Side chains at the interface of a nanobody and a GAF domain-containing protein

The target, a GAF domain-containing protein from Lactobacillaceae (possibly one domain of it): MTPIDSLLPAQLAALSEGETNPITIMANASALLFHALDAVNWAGVYLFSARTGTLDLGPFNGEVACTHIEPGKGVVGTAYAKNQALRVPDVHQFAGHIACDAASNAEIVLPLRHAGQVFGILDIDSTTFDRFSEADEQVLGKFADCLADSLDAATLAKVY

The starting binder, a 120-residue nanobody: EVQLVESGGRLVRTGGSLRLSCAASGLTSSRYDLSWFRQAPGKEREVVADILGTGRSIWHADFVKGRFTISRDNAKNTVYLQMNSLKPEDTAVYYCANLVFVNRTFTYHWGQGTQVTVSS

Co-folded model of the target and the binder:
Amino acid sequence: MTPIDSLLPAQLAALSEGETNPITIMANASALLFHALDAVNWAGVYLFSARTGTLDLGPFNGEVACTHIEPGKGVVGTAYAKNQALRVPDVHQFAGHIACDAASNAEIVLPLRHAGQVFGILDIDSTTFDRFSEADEQVLGKFADCLADSLDAATLAKVY
Amino acid sequence: EVQLVESGGRLVRTGGSLRLSCAASGLTSSRYDLSWFRQAPGKEREVVADILGTGRSIWHADFVKGRFTISRDNAKNTVYLQMNSLKPEDTAVYYCANLVFVNRTFTYHWGQGTQVTVSS
Repeated sequence: MTPIDSLLPAQLAALSEGETNPITIMANASALLFHALDAVNWAGVYLFSARTGTLDLGPFNGEVACTHIEPGKGVVGTAYAKNQALRVPDVHQFAGHIACDAASNAEIVLPLRHAGQVFGILDIDSTTFDRFSEADEQVLGKFADCLADSLDAATLAKVY
Repeated sequence: EVQLVESGGRLVRTGGSLRLSCAASGLTSSRYDLSWFRQAPGKEREVVADILGTGRSIWHADFVKGRFTISRDNAKNTVYLQMNSLKPEDTAVYYCANLVFVNRTFTYHWGQGTQVTVSS
């Protein structure tokens, strides 16, 4: 499996330069990940909404997905509740897994944070078991930090 | 057009310290990325450190971790590389660079470079 390109966070920053619309930023972030990473079948964002009390589907690339995920449920909900990245080599072995796409076999999720407080989750699925290494997590963690840094909280609140 | 000017490279002794500066102009946004690269004689350019977005997304290569620190002064549009505990293998031309997305292509804008020489 090809190592994840360490240039991805810089590429996201370049795409986001001069851009203030969070939907635009997240849309390009998901497209960048989906097309740059081998064996990825889904890449997207879930954002916490006070209106619904759930993590609601944001921009993504891949098949149609679950629209609401409760904190503490599934890989995404667990990462949100724990404020912690999770690297799942086999989603079918994860207690409480929510199978939004039957083709997914591995998953990595990374918190999106402002000042240490999680407001969303970057979610990436693969059809390949054990797709994401510890080194991949480091690069994707930097990508997630860059993404969160580019998203204005006040503007996000108008939609989520 | 982005223009990048490095400064601060000089001769220092092993174990010494040095701060490099990269002055940036022509940036259209307060949110920009800058990277430090280095190229030693006979070697390819290699990334040393990145400071991305608003300056909160910072990365350092493993071979300089704990010794080099990238930082940014947004008021001056200047990025710094603080280099401590220098070793002879740190001898290189140091470049700052800005990655841009134009015409569906990622392209680096490079400075002219500044020479750092670490004597034993």

The site is mostly helical. The nanobody's CDR3 loop lays L99, F101 and F106 against target A10, Q11, A14 and L15. CDR2 spans target P9, K142 and D149, and CDR1 lies near target S16, E17 and S150. Numbering is sequential along each chain, not by an antibody scheme, and residues belong to the binder unless marked as the target's.

Nothing here is measured: all structures and binding effects are computational predictions. Each step makes one or two substitutions in the working design, the best so far, and is compared with it.

Q: Is predicted binding to the target worse or better with W59->Y?

A: Better. In CDR2, the tryptophan leans against target K142, whereas the tyrosine settles against target S6 and L7. Framework V47 also reaches that leucine, and D33 no longer sits close to the like charge of target E17. Covering a hydrophobic side chain and easing repulsion may both help. Y59 enters the working design.

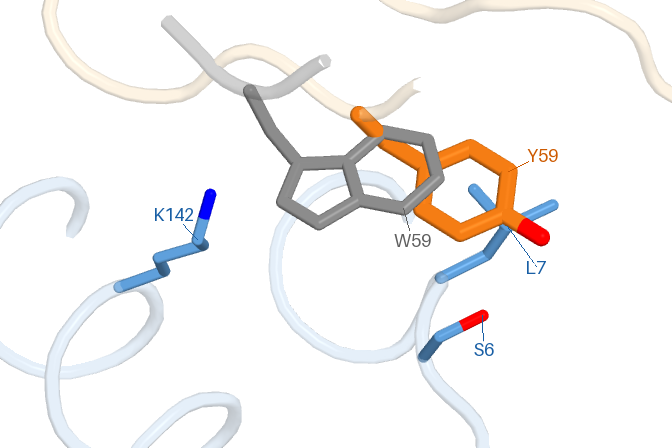
W59->Y with target S6, L7 and K142, showing the old side chain in gray, the new one in orange and target residues in blue. Here and below, any dashes link polar atoms that lie close in one sampled model; the discussion ignores those that don't recur across predictions.

Q: Would the F106->S variant be a stronger or a weaker candidate for binding?

A: Far weaker, the prediction suggests. F106 in CDR3 covers target Q11, A14, L15 and L32, a largely nonpolar patch that a small polar serine probably cannot fill. The variant has no reliably modelled binding position, and F106 stays.

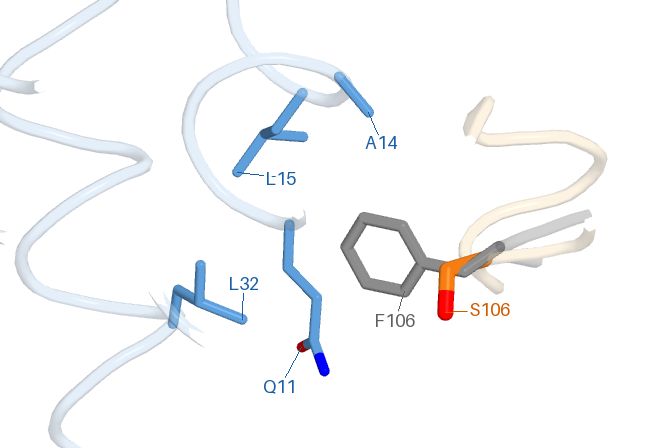
F106->S with target Q11, A14, L15 and L32.

Q: Would the I58->L variant bind better or worse than the working design?

A: Worse, as modelled. This CDR2 residue keeps its backbone hydrogen bond to target K142 and adds contact with target P9 and C146. However, R31, L52 and T54 each give up an interaction, so the shifted branch may gain locally at its neighbours' expense. I58 is retained.

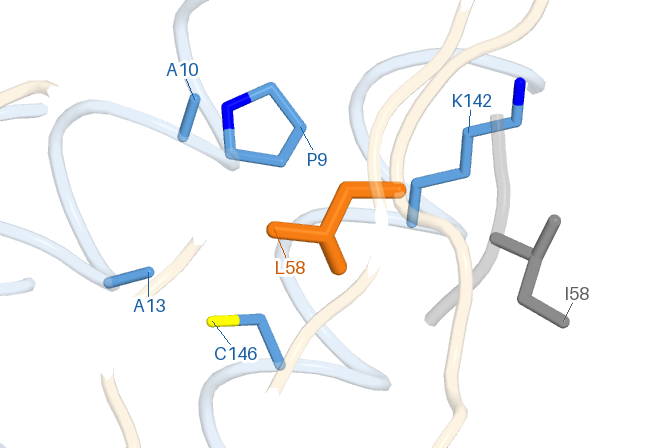
I58->L with target P9, K142 and C146, the old binder laid onto the new pose.

Q: Is computed binding worse or better with S29->T and Y59->W?

A: Worse. In CDR1, S29 hydrogen-bonds to target E17, while threonine merely rests against it. W59 leaves target S6 and L7 for target K142, and V47 loses its contact too. The tryptophan is a plausible cause, given the first step, but the threonine may contribute. Neither is kept.

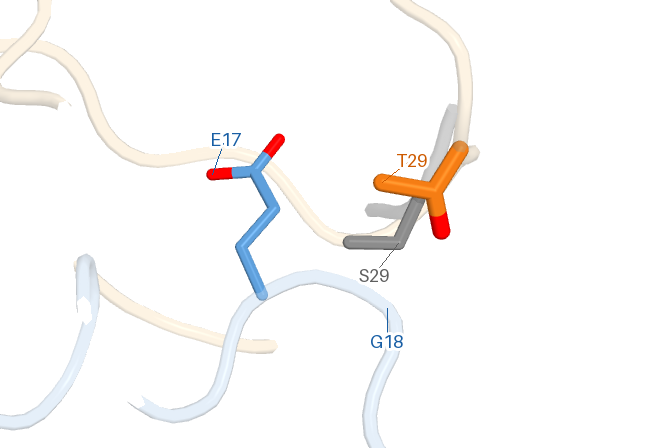
S29->T with target E17 and G18.

Q: Would T28->K with F106->N make a stronger or a weaker candidate?

A: Far weaker in the prediction. T28 in CDR1 only grazes target E17, whereas F106 covers the nonpolar patch, and the variant cannot be placed with confidence. The resemblance to F106->S points to the polar asparagine, although the lysine is not tested alone. Both are dropped.

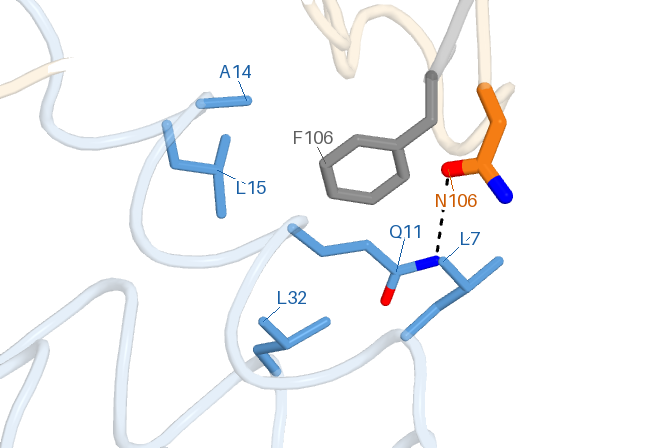
F106->N with target L7, Q11, A14, L15 and L32.

Q: Would a variant with L52->Y and F106->L bind better or worse than the working design?

A: Much worse, by prediction. L52 in CDR2 touches target C146, and F106 lies across the patch around target A14. No dependable complex emerges after the change. Tyrosine may crowd the first spot, or leucine may underfill the second despite being hydrophobic. The working design stands.

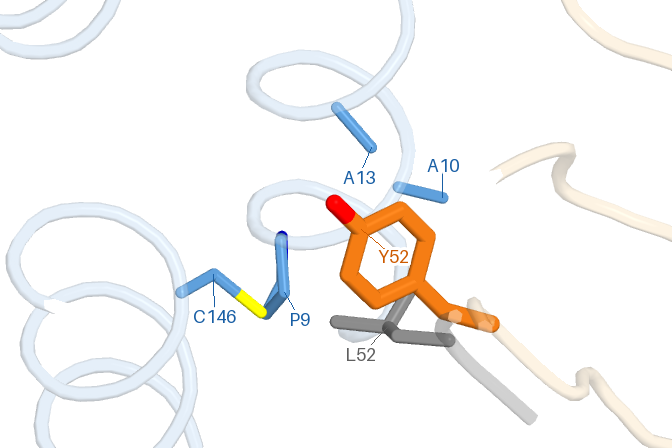
L52->Y with target P9, A10, A13 and C146.

Q: Is predicted binding worse or better with T28->H?

A: Neither; it is about unchanged. Both side chains only brush target E17, which suggests a peripheral position. Elsewhere, L52 gains contact with target P9, while S29 and T54 each lose an interaction. T28 remains.

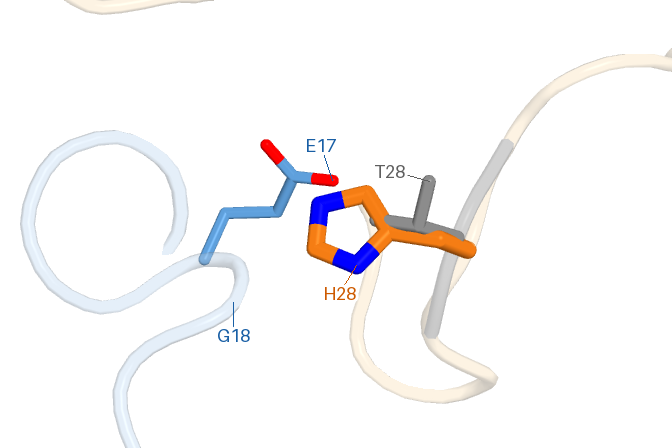
T28->H with target E17 and G18.

Q: Would the Y59->E variant be a stronger or a weaker candidate?

A: Neither; it is modelled as about equivalent. Glutamate trades the ring's contact with target S6 and L7 for a salt bridge to target K142, and T28 gains hydrogen bonds to target E17 and G18. These polar gains may offset the lost packing. Y59 is kept.

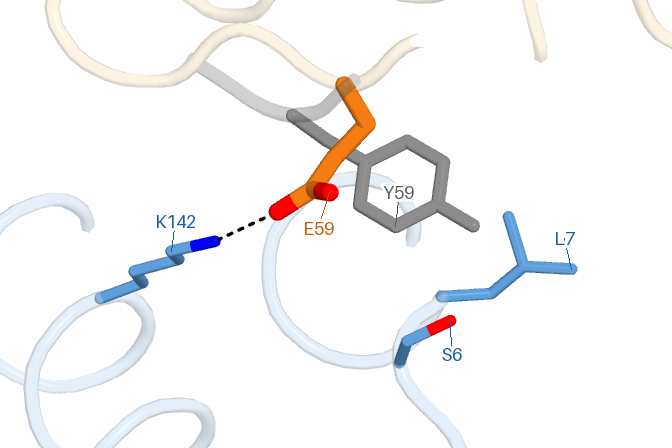
Y59->E with target S6, L7 and K142.

Q: Would a variant with Y32->F and S57->Y bind better or worse than the working design?

A: Worse, as computed. In CDR1, position 32 loses its faint contact with target E17. In CDR2, S57 hardly reaches target K142, whereas Y57 lies along target D145, C146 and D149, hydrogen-bonding to both aspartate residues. Losses at R31, T54 and R56 may outweigh that gain. Neither substitution is adopted.

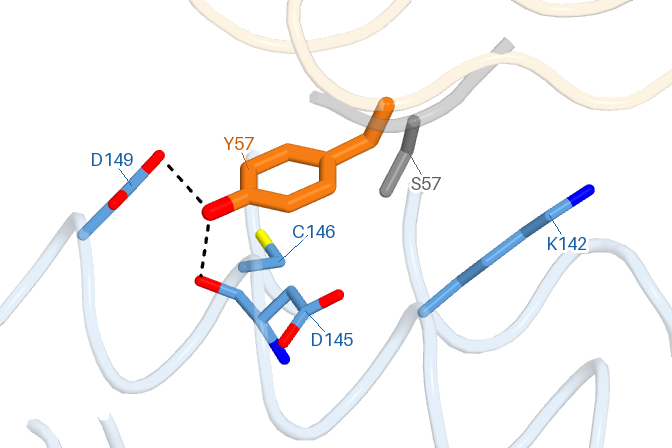
S57->Y with target K142, D145, C146 and D149.

Q: Is modelled binding worse or better with R31->Y and L52->H?

A: Neither; it stays about level. R31 in CDR1 hydrogen-bonds to the backbone of target S16, E19 and S150, while tyrosine only skims target D149. H52 touches target C146 as leucine does. The contacts do not explain why losing those bonds costs so little. R31 and L52 stay.

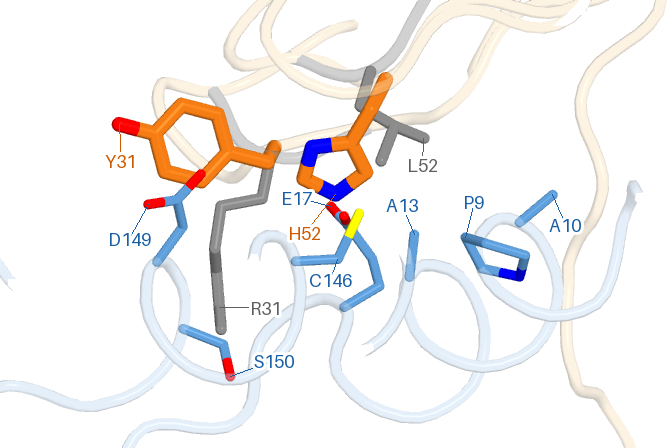
R31->Y and L52->H with target residues including E17, C146, D149 and S150.

Q: Would G53->W with S57->I make a stronger or a weaker candidate?

A: Stronger, the prediction suggests. G53 has no steady contact, W53 just reaches target D149, and I57 grazes target K142 as serine does. Y32 and D33 gain packing, though D33 again nears the like charge of target E17. These contacts offer no clear explanation, and neither CDR2 substitution can take the credit alone. Both are carried forward.

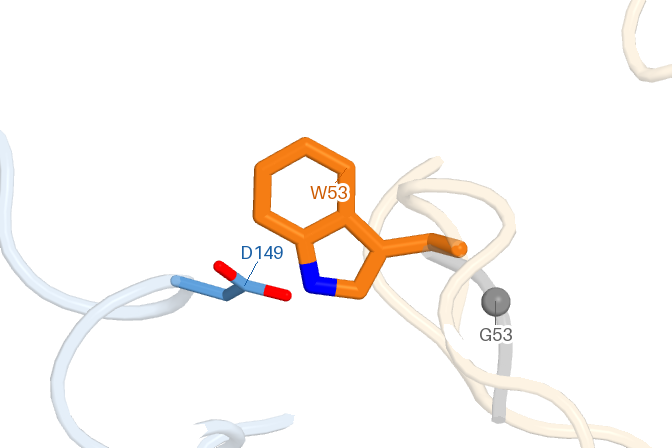
G53->W with target D149.

Q: Would the S29->H variant bind better or worse than the working design?

A: Better, as modelled. S29 by now has lost its side-chain hydrogen bond and only brushes target G18. Histidine rests against target E17 and G18, so its ring may cover this loop more fully. W53 also gains contact with target A13, and D33 is no longer close to target E17. H29 is adopted.

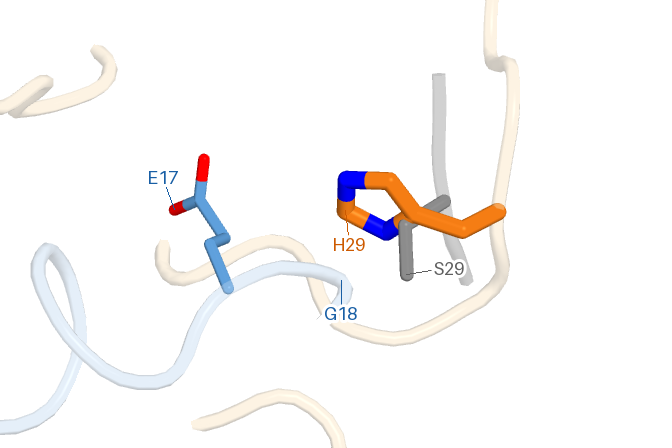
S29->H with target E17 and G18.

Q: Is predicted binding worse or better with D33->W and R56->Y?

A: Far worse. R56 in CDR2 forms salt bridges with target D145 and D149, while neutral tyrosine scarcely meets the latter. In CDR1, W33 keeps contact with target A13 and adds target A10, but V47, I58 and Y59 lose contacts. Lost charge pairing is a likely cause, and bulk at 33 may add to it. Both are discarded.

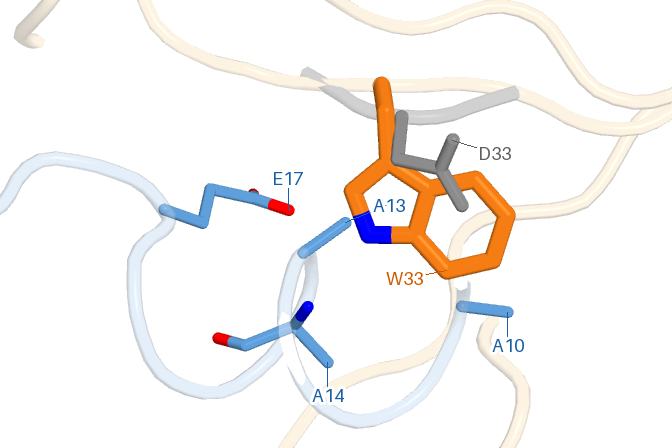
D33->W with target A10, A13, A14 and E17.

Q: Would the W53->Y variant be a stronger or a weaker candidate?

A: Weaker, by prediction. W53 now spans target A13, S16 and S150. Tyrosine instead hydrogen-bonds to the backbone of target D149, and R31 loses its hold on target S150. The broader tryptophan ring seems to bridge the helices better, and it stays.

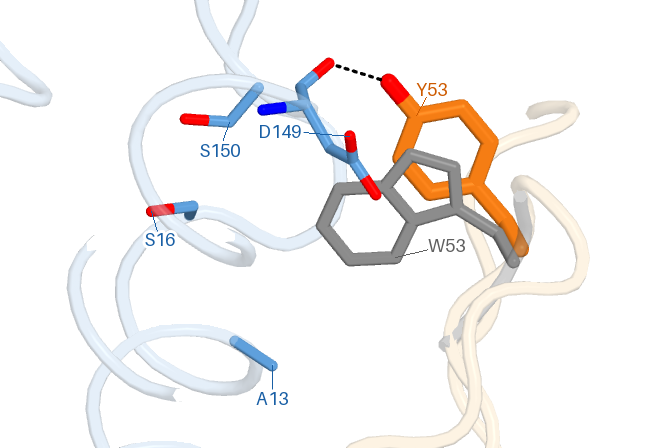
W53->Y with target A13, S16, D149 and S150.

Q: Would a variant with D33->S and Y59->W bind better or worse than the working design?

A: Better, as computed. Position 33 shifts its contact from target A13 to target A10 and sheds a negative charge near an acidic loop. This time W59 stays against target S6 and L7, adding a hydrogen bond to that serine, while R31 gains bonds to target S16. Tryptophan fares worse in the earlier comparisons, so either its surroundings matter or S33 supplies the gain. Both join the working design.

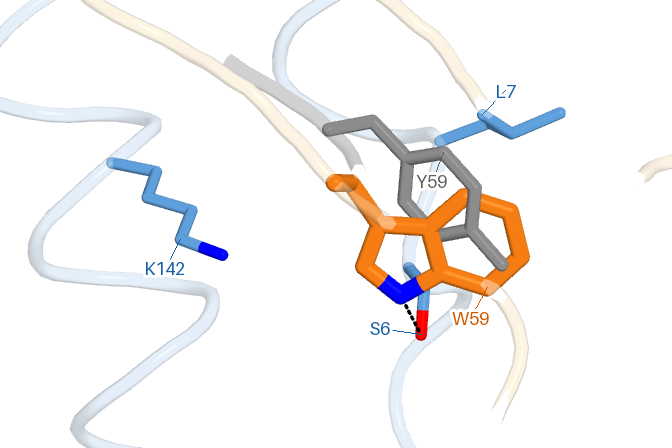
Y59->W with target S6, L7 and K142.

Q: Is modelled binding worse or better with T54->S?

A: Far worse. T54 in CDR2 only grazes target D149, while serine touches it and forms a hydrogen bond. Yet R31 loses its bonds to target S16, and S33 leaves target A10. Threonine's branched side chain may help shape the loop, though the contacts hardly explain so large a drop. T54 is retained.

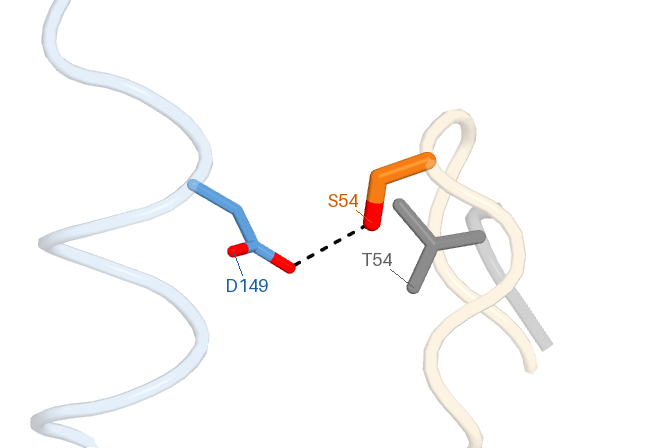
T54->S with target D149.

Q: Would the L52->F variant be a stronger or a weaker candidate?

A: Much weaker in the prediction. Leucine nestles among target P9, A10 and C146, whereas phenylalanine meets target A13 and C146. New hydrogen bonds appear elsewhere, but W53 loses target C146 and R31 its bonds to target S16. The ring may be too large here, since the smaller histidine is tolerated in an earlier pair. L52 stays.

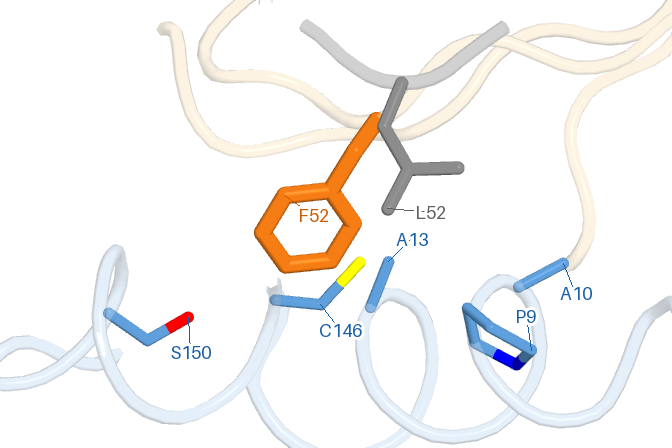
L52->F with target P9, A10, A13, C146 and S150.

Q: Would a variant with R31->N and T54->Y bind better or worse than the working design?

A: Far worse, as modelled. Arginine's hydrogen bonds to target S16 and E19 give way to asparagine's faint contact with target E17. Y54 loses threonine's light touch on target D149, and W59 its bond to target S6. Since an earlier pair tolerates losing R31, position 54 may matter more, but the effects are not separated. Neither is kept.

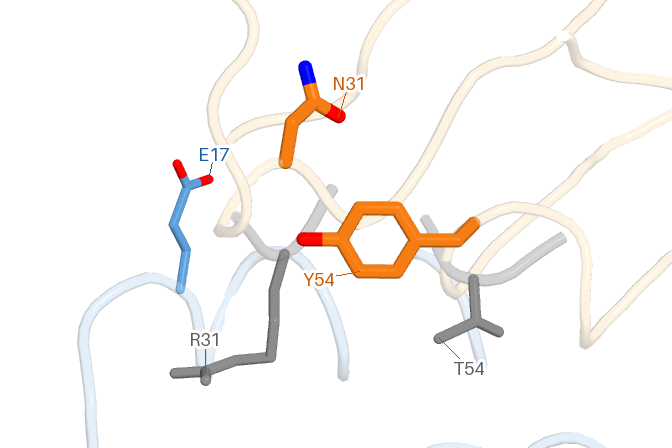
R31->N and T54->Y with target E17, the old binder laid onto the new pose.

The best design overall carries S29->H, D33->S, G53->W and S57->I, with position 59 back at tryptophan. It has a confidently modelled interface and is predicted to bind far better than the start.

Its sequence: EVQLVESGGRLVRTGGSLRLSCAASGLTHSRYSLSWFRQAPGKEREVVADILWTGRIIWHADFVKGRFTISRDNAKNTVYLQMNSLKPEDTAVYYCANLVFVNRTFTYHWGQGTQVTVSS

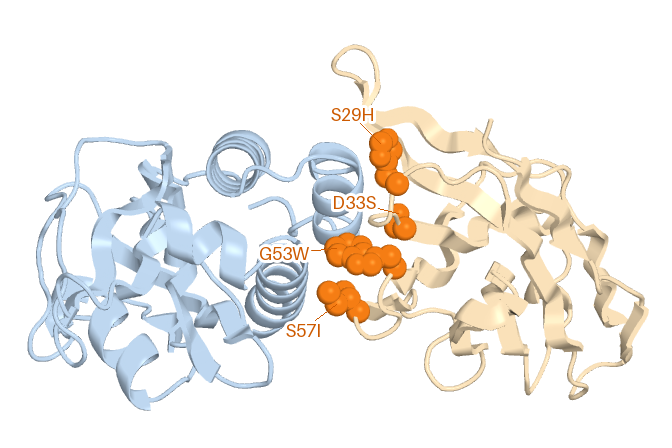
The whole final complex, with the target in pale blue, the binder in pale orange and side chains that differ from the start as orange spheres.

The predictions favor hydrophobic cover for the target helix bearing A10, Q11, A14 and L15, supplied by L99, F101 and F106. In CDR2 they favor leucine at 52 and a broad tryptophan at 53 between the helices, threonine at 54, and positive R56 facing target D145 and D149, with isoleucines at 57 and 58 beside target K142. Position 59 is more flexible, with the favored rings lying against target S6 and L7. In CDR1 they favor histidine at 29 beside target E17 and G18, and possibly a small neutral residue at 33. R31 supplies hydrogen bonds but may be replaceable.

The changes to avoid, on these predictions, are replacing F106 with a smaller or polar residue, putting phenylalanine or tyrosine at 52, disturbing T54, and removing the charge at 56 while adding bulk at 33. An added hydrogen bond is also no reason to keep a substitution when neighbouring residues lose their contacts.